# Substitutions in a nanobody against molybdopterin synthase sulfur carrier subunit

Target, the molybdopterin synthase sulfur carrier subunit from Chloroflexota: MITVTVRFFAGHRDIVGRAEAQYTLTEGTTLGQLWEQLIAEYPRLAGYTGRLLFAVNQQFAQPATVLSDGDEVAFIPPVSGGRSDDV

Starting nanobody, numbered sequentially along the chain: QVQLQESGGGLVQAGGSLRLSCAASGSDLRMYIVGWYRQAPGKQRELVAVIIDETPFYADSVKGRFTISRDNAKNTVYLQMDSLRPEDTAVYYCNAALDPYFEESYWGQGTQVTVSS

The predicted pose of the binder on its target:
Amino acid sequence: MITVTVRFFAGHRDIVGRAEAQYTLTEGTTLGQLWEQLIAEYPRLAGYTGRLLFAVNQQFAQPATVLSDGDEVAFIPPVSGGRSDDV
Amino acid sequence: QVQLQESGGGLVQAGGSLRLSCAASGSDLRMYIVGWYRQAPGKQRELVAVIIDETPFYADSVKGRFTISRDNAKNTVYLQMDSLRPEDTAVYYCNAALDPYFEESYWGQGTQVTVSS
């Protein structure tokens, strides 16, 4: 088992109702799997799937990243809308 | 509504340093998620760094070389760029995003950074 701290920002913080929480996870859990667990707990998060940034220890990371004990995880809501996006 | 003005770009040799500034008017940047993006010729715009609730986040390609910070008294966000490489050559843009639910964000005009080898 590993323990990670998840930080919630902006709209995610509003949905979850807190700025951070600790999660106990099985070894080998990925960022993407943690996100799916959060959606199961907070279904309103589902709309951000595929549009958010994942970060581990303040570095952008991919959903396939395997988590380690003591990691600080952030799910960063989208910071740019469709008005300014390039193809 | 916020207006953003980037500055601090220029020509620098590889290994050199630049500090970019994103000065804001019309609204307080503390209310925003502020990011630096860059776009090289023929490439898509990419996110380089974000600061939210005083916490910085970085792309893998720049972590350890670039530092995003904020000076609230000047309503300005900085990108300190050290150990510059030719692949860092791009136009750098500041973005401020207020509310992801409404997808409201504001862009500056960009500042050119050119790193010669």
């Amino acid at each position: 088992m590993i323990t990670v701290t998840v930080r919630f920002f902006a709209g995610h913080r509003d949905i979850v109702g807190r700025a951070e929480a600790q999660y106990t996870l099985t070894e080998g859990t990925t960022l993407g799997q943690l996100w799916e667990q959060l959606i199961a707990e907070y279904p309103r998060l589902a709309g951000y799937t595929g549009r958010l940034l994942f970060a581990v220890n303040q570095q952008f990371a991919q959903p396939a990243t395997v988590l380690s004990d003591g990691d600080e995880v952030a799910f960063i809501p989208p910071v740019s809308g469709g008005r300014s996006d390039d193809v | 509504q916020v207006q953003l003005q980037e500055s601090g770009g220029g020509l620098v040799q590889a290994g050199g340093s630049l500090r970019l500034s994103c000065a804001a008017s019309g609204s307080d940047l503390r209310m925003y998620i502020v990011g630096w993006y860059r776009q090289a010729p023929g490439k898509q715009r990419e996110l380089v760094a974000v600061i939210i609730d005083e916490t910085p986040f970085y792309a893998d390609s720049v972590k350890g070389r670039f530092t995003i910070s904020r000076d609230n008294a000047k309503n300005t966000v900085y990108l300190q760029m050290d150990s510059l490489r030719p692949e860092d050559t791009a136009v750098y843009y500041c973005n401020a995003a207020l509310d992801p639910y409404f997808e409201e964000s504001y862009w500056g005009q960009g500042t050119q950074v050119t790193v010669s080898s």

All structures and effects on binding described here are computed, not measured.

Step 1. The starting nanobody, our initial reference, receives p.Ile52Thr/p.Glu104Leu. Ile52 in CDR2 rests against target Phe9, while Glu104 in CDR3 has no regular partner. If the binder undergoes these substitutions, its complex with the target is predicted to form far less readily. The pose shifts, Thr52 only grazes target Val79, and Leu104 finds no partner. Binder Thr55, Ala97 and Glu103 lose their contacts with target Arg7, Val79 and Arg51, respectively. Polar threonine may be a poor neighbor for Phe9, though the two changes cannot be separated.

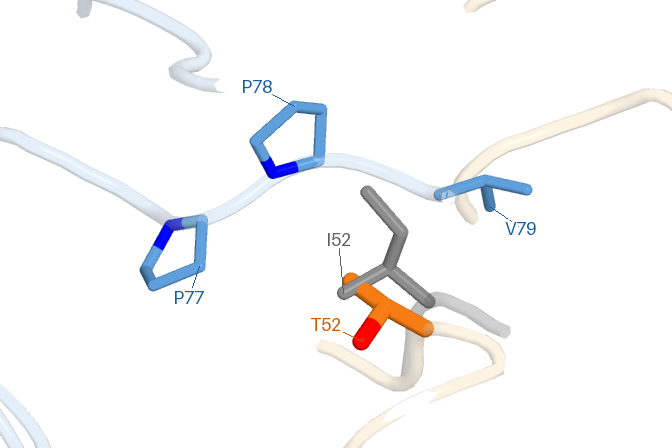
p.Ile52Thr, with the old binder laid onto the new pose, showing the old side chain in gray, the new one in orange and target Pro77, Pro78 and Val79 in blue. These views use one predicted model apiece and draw its polar contacts as dashes; the text counts only contacts that most of the models share.

Step 2. In p.Phe57Ser/p.Glu104Ile, the unengaged Glu104 changes along with CDR2's Phe57, whose ring lies against target Phe9, Ala55, Gln58, Phe60, Ala74 and Ile76. The variant should bind much less tightly than the reference. No reliable pose emerges. Small, polar serine probably leaves this largely hydrophobic patch uncovered, although Ile104 could also contribute.

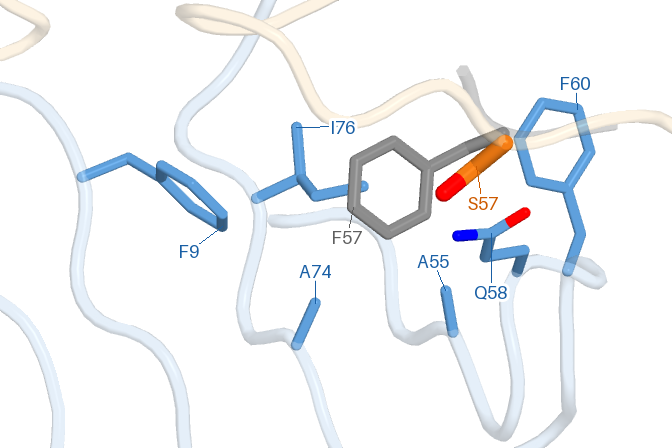
p.Phe57Ser with target Phe9, Ala55, Gln58, Phe60, Ala74 and Ile76.

Step 3. Both substitutions in p.Tyr101Phe/p.Glu103Asp fall in CDR3, where Tyr101 brushes target Arg44 and Tyr48, and Glu103 forms a salt bridge with target Arg51. With this pair, predicted affinity stays about where it is, and the reference is kept. Neither new residue holds a contact. The shorter aspartate gives up the salt bridge, which therefore seems to be worth little.

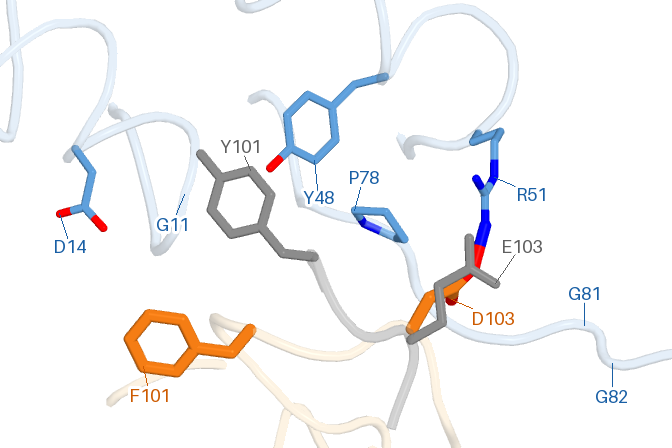
p.Tyr101Phe/p.Glu103Asp near target Tyr48, Arg51 and Pro78.

Step 4. With p.Phe57Pro/p.Tyr58Ser, the ring on the hydrophobic patch is replaced together with Tyr58, whose backbone hydrogen-bonds to that of target Gln58 and Phe60. So, the variant versus the reference: predicted binding is far weaker. The binder has no dependable placement. Proline removes the aromatic surface and restricts the backbone, so it plausibly disturbs both the packing and the adjacent strand-like pairing. Serine's share is unknown.

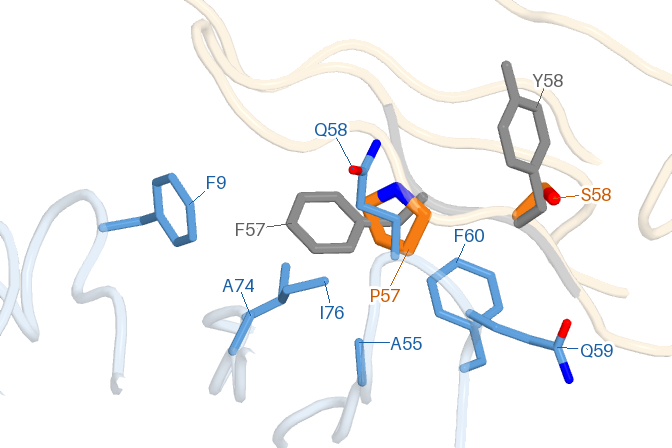
p.Phe57Pro/p.Tyr58Ser laid onto the reference pose, with target Phe9, Gln58, Gln59 and Phe60.

Step 5. Next is p.Thr55Lys/p.Tyr101Asn. Thr55 in CDR2 hydrogen-bonds to target Arg7 and touches target Gln58, while Tyr101 skims target Arg44 and Tyr48. If the binder takes this pair, the complex is expected to form about as readily, leaving the reference in place. Lys55 lies against target Phe9 but brings its positive charge near Arg7. Asn101 makes no lasting contact, and binder Glu103 loses its salt bridge. Packing by lysine's hydrocarbon stem may offset the repulsion.

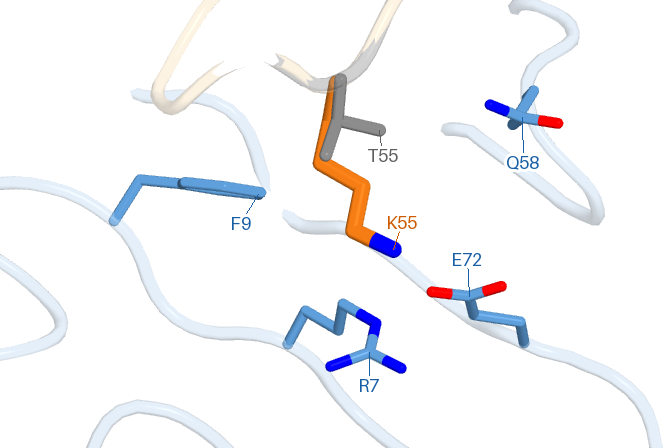
p.Thr55Lys with target Arg7, Phe9, Gln58 and Glu72.

Step 6. The pair p.Phe57Asn/p.Ala59Leu alters CDR2 at Phe57, on the hydrophobic patch, and at Ala59, which sits against target Phe60. This variant should bind far less tightly than the reference. Its position on the target is uncertain. An amide is a poor substitute for a nonpolar ring, and leucine may crowd Phe60. Either could account for the loss.

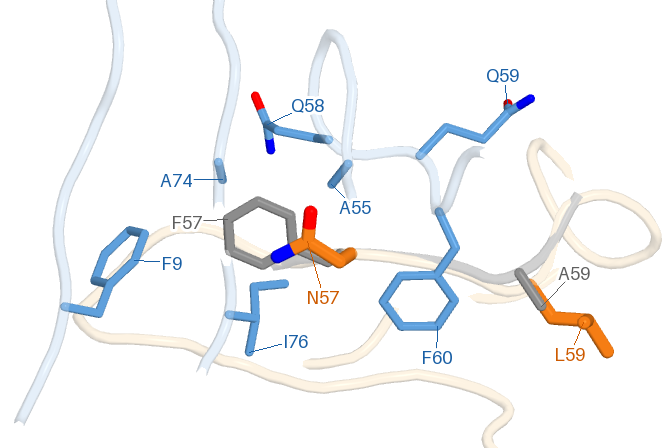
p.Phe57Asn/p.Ala59Leu laid onto the reference pose, with target Phe9, Gln59, Phe60 and Ile76.

Step 7. In p.Glu103Asn/p.Glu104Asp, the binder's partner for target Arg51 loses its charge and the free Glu104 is shortened. In that event, affinity will probably stay put, so the reference stands. Asn103 only brushes target Arg51 and Gly81, Asp104 remains free, and binder Ser105 settles against target Ser80. The salt bridge again looks dispensable, perhaps because water competes well for charges at the rim of an interface.

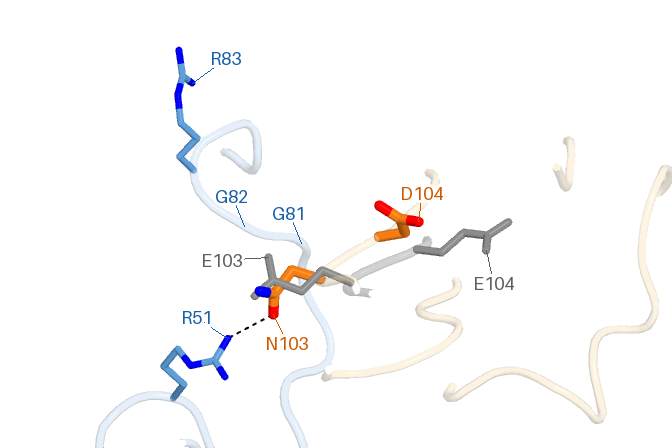
p.Glu103Asn/p.Glu104Asp near target Arg51, Gly81, Gly82 and Arg83.

Step 8. Two prolines change in p.Pro56Leu/p.Pro100Trp. Pro56 in CDR2 makes a backbone hydrogen bond to target Gln58, and Pro100 in CDR3 leans on target Tyr48 and Pro77. Variant versus reference: the variant is predicted to bind more weakly. Leu56 keeps the backbone bond. Trp100 packs against Tyr48 and hydrogen-bonds to it but leaves Pro77, and binder Glu103 loses its salt bridge. These contacts do not clearly explain the decline. Tryptophan's bulk or a looser CDR2 might be responsible.

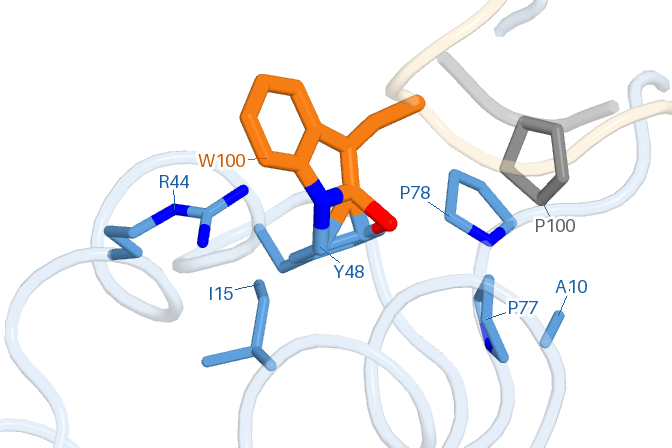
p.Pro100Trp with target Ala10, Arg44, Tyr48 and Pro77.

Step 9. The pair p.Tyr101Phe/p.Ser105Gln involves two glancing CDR3 contacts, Tyr101 with target Arg44 and Tyr48, and Ser105 with target Val79, Ser80 and Gly81. If the binder undergoes both changes, the modelled complex forms about as readily, and the reference stays. Phe101 now rests on Tyr48, while Gln105 skims the same residues as serine. The ring contact, absent with the same substitution in step 3, is probably marginal.

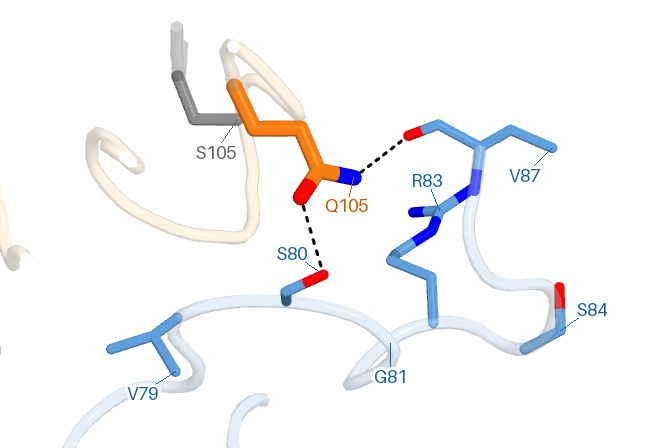
p.Ser105Gln near target Val79, Ser80 and Gly81.

Step 10. In p.Ile52Asp/p.Ala97Asn, the residues replaced are Ile52, against target Phe9, and CDR3's Ala97, against target Val79. The variant should bind much less tightly than the reference. No trustworthy arrangement of the complex is found. Both substitutions put polar groups beside nonpolar side chains, where shedding water is likely to be costly. Together with step 1, this hints that binder position 52 needs to stay hydrophobic.

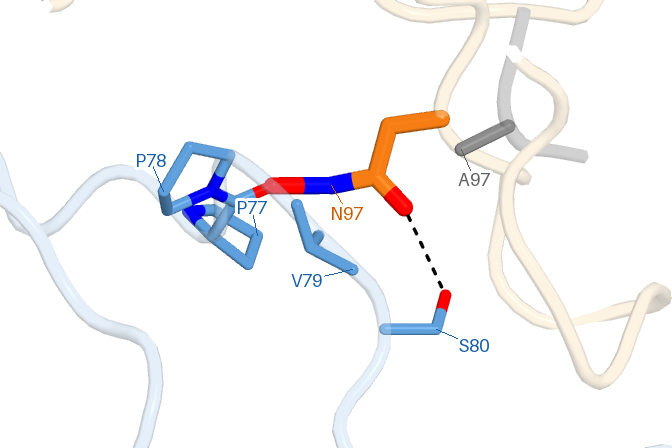
p.Ala97Asn near target Pro77, Pro78, Val79 and Ser80.

Step 11. With p.Phe57His/p.Pro100Val, the ring on the hydrophobic patch changes along with the proline touching target Tyr48 and Pro77. Given these substitutions, affinity will probably fall steeply. The binder cannot be placed with any certainty. Histidine is aromatic but smaller and more polar than phenylalanine, so a ring alone may not satisfy the patch. Val100 is not tested separately.

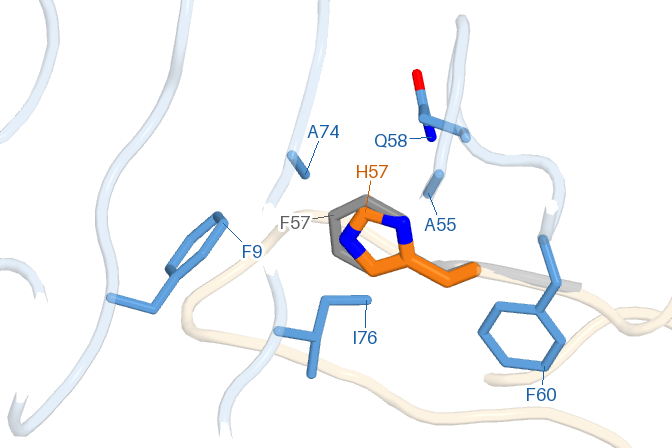
p.Phe57His laid onto the reference pose, with target Phe9, Ala55, Phe60 and Ile76.

Step 12. The pair p.Asp53Gly/p.Pro100Gly removes the side chains of CDR2's Asp53, salt-bridged to target Arg13, and Pro100, against target Tyr48 and Pro77. So, variant versus reference: predicted binding is about the same, and the reference is retained. Gly53 has no regular partner, Gly100 just reaches target Tyr48 and Pro78, and binder Ile52 gains target Ile76. Neither original side chain seems essential, although the added packing may compensate.

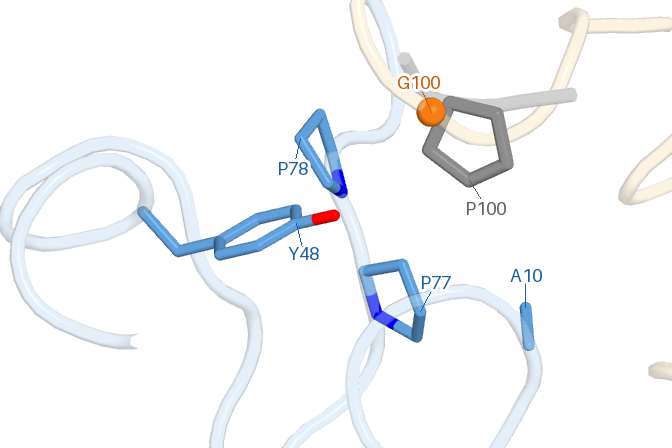
p.Pro100Gly with target Ala10, Tyr48, Pro77 and Pro78.

Step 13. In p.Thr55Phe/p.Tyr101Glu, Thr55 starts out hydrogen-bonded to target Arg7 and touching target Gln58, with Tyr101 grazing target Arg44 and Tyr48. If the binder undergoes these substitutions, the complex is predicted to form more readily, and the variant becomes the reference. Phe55 lies against target Arg7 and Phe9, while Glu101 has no stable partner. Binder Lys63 gains contact with target Gln58 as binder Pro56 loses its hydrogen bond there. Phe55 is the likelier contributor, since an aromatic ring suits both arginine and phenylalanine, but its effect is not isolated.

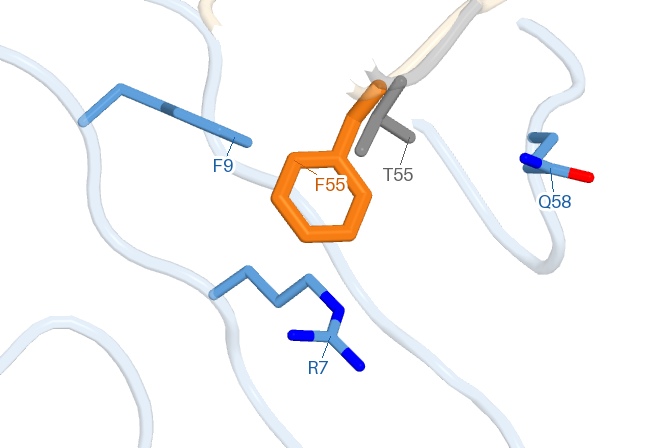
p.Thr55Phe with target Arg7, Phe9 and Gln58.

Step 14. CDR1 receives p.Tyr32Pro/p.Ile33Arg. Tyr32 makes no consistent contact, and Ile33 touches target Val79. The variant should bind more tightly than the reference, and takes its place. Pro32 stays clear of the target, and Arg33 keeps the Val79 contact. The pose shifts, bringing binder Ile52 onto target Ile76 and letting binder Glu101 hydrogen-bond to the backbone of target Gly11, albeit near the like-charged target Asp14. The gain may come from this reseating, which cannot be assigned to either substitution alone.

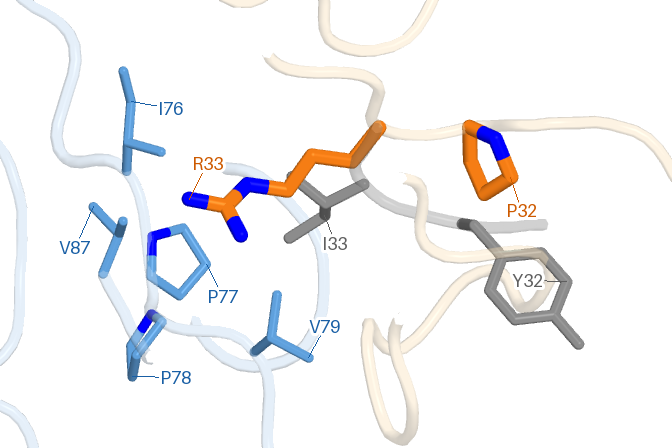
p.Tyr32Pro/p.Ile33Arg near target Ile76, Pro77, Pro78 and Val79.

Step 15. The pair p.Phe57Met/p.Glu103Asn changes the ring on the hydrophobic patch and a glutamate that now only skims target Val79 and Ser80. In this event, affinity will probably hold steady, and the reference is unchanged. Met57 keeps the ring's partners except target Ala74, and Asn103 brushes Ser80. Although the background differs from earlier steps, this suggests that the patch needs nonpolar bulk more than aromaticity.

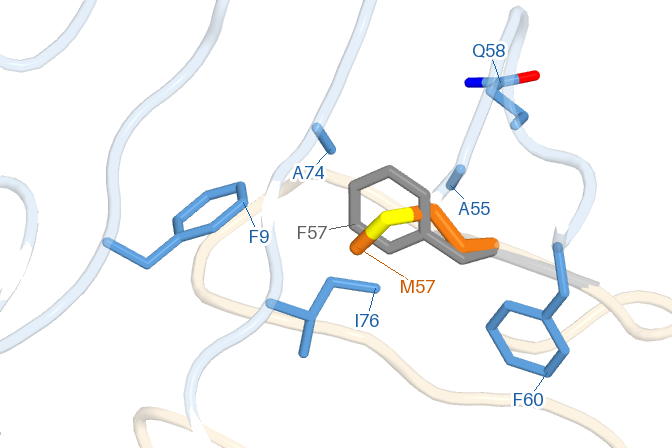
p.Phe57Met with target Phe9, Ala55, Gln58, Phe60, Ala74 and Ile76.

Step 16. Two phenylalanines change in p.Phe55His/p.Phe102Gly. Phe55 covers target Arg7 and Phe9. Phe102 in CDR3 contacts target Phe9, Ala10, Pro77 and Val79, and pairs its backbone with that of target Ser80. Variant against reference: computed binding is weaker. His55 keeps both partners, but Gly102 retains only the backbone bond, and binder Ser105 leaves Val79. Binder Glu101 moves away from target Asp14 and hydrogen-bonds to target Tyr48. Lost packing at position 102 is the likeliest cause, though histidine's polarity may add to it.

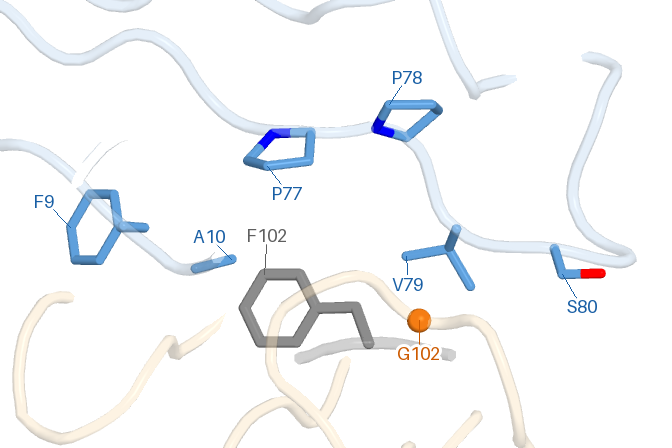
p.Phe102Gly with target Phe9, Ala10, Pro77, Val79 and Ser80.

Step 17. In p.Ile52Val/p.Phe102Tyr, Ile52, against target Phe9 and Ile76, is shortened, and the Phe102 ring, among target Phe9, Ala10, Pro77 and Val79, gains a hydroxyl. If the binder takes both, the complex is expected to form more readily, making this the new reference. Val52 keeps Phe9 but releases Ile76. Tyr102 leaves Phe9 while keeping its other contacts, including the backbone bond to target Ser80. The contacts do not explain the gain. Valine, unlike the similarly shaped threonine of step 1, does keep position 52 nonpolar.

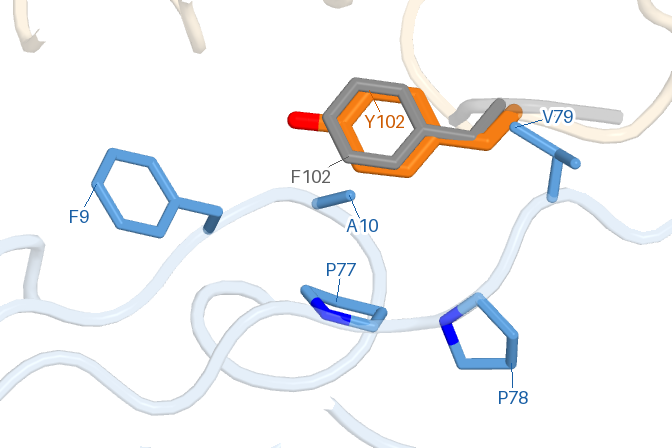
p.Phe102Tyr with target Phe9, Ala10, Pro77 and Val79.

Step 18. The pair p.Phe55Tyr/p.Phe57Lys alters the CDR2 rings lying against target Arg7 and Phe9 and across the hydrophobic patch, respectively. The variant should bind far less tightly than the reference. No credible pose results. Lysine would bring a charge into the nonpolar patch, and the earlier polar replacements at position 57 make it a stronger suspect than the added hydroxyl at 55.

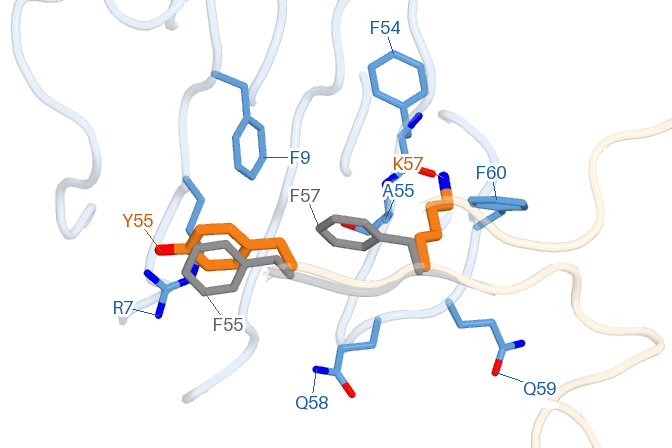
p.Phe55Tyr/p.Phe57Lys laid onto the reference pose, with target Arg7, Phe9, Ala55, Gln58 and Phe60.

The best design overall comes from step 17 and carries p.Tyr32Pro/p.Ile33Arg/p.Ile52Val/p.Thr55Phe/p.Tyr101Glu/p.Phe102Tyr. It is predicted to bind far better than the starting nanobody, with a confidently modelled interface.

Final sequence: QVQLQESGGGLVQAGGSLRLSCAASGSDLRMPRVGWYRQAPGKQRELVAVIVDEFPFYADSVKGRFTISRDNAKNTVYLQMDSLRPEDTAVYYCNAALDPEYEESYWGQGTQVTVSS

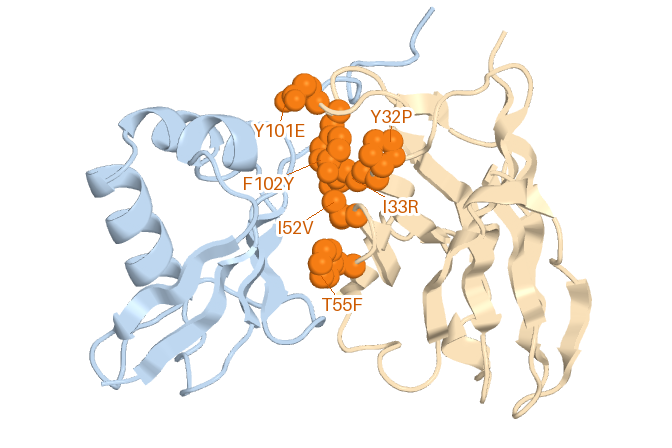
The whole final complex, with the target in pale blue, the binder in pale orange and side chains that differ from the start as orange spheres.

The predictions favor, above all, a large nonpolar side chain at binder position 57, covering the patch around target Phe9, Ala55, Phe60 and Ile76. Phenylalanine and methionine both serve. Nearby, they favor a hydrophobic residue at binder 52 and phenylalanine at 55, both against target Phe9. The best design also preserves the backbone pairing of binder Tyr58 with target Gln58 and Phe60, and the packing of binder Leu47, Val50 and Ala59 around Phe60.

On the target's Pro77 to Ser80 loop, the predictions favor an aromatic residue at binder 102, with tyrosine in the best design. There, binder Arg33, introduced with Pro32, also rests on target Val79 and hydrogen-bonds to the backbone of Pro77. Binder 101 and the salt-bridging positions 53 and 103 appear tolerant of change.

The predictions argue against polar, charged or proline residues at binder 57, polar residues at 52 and glycine at 102. Because every substitution came with a partner, these preferences are inferences, best supported at position 57.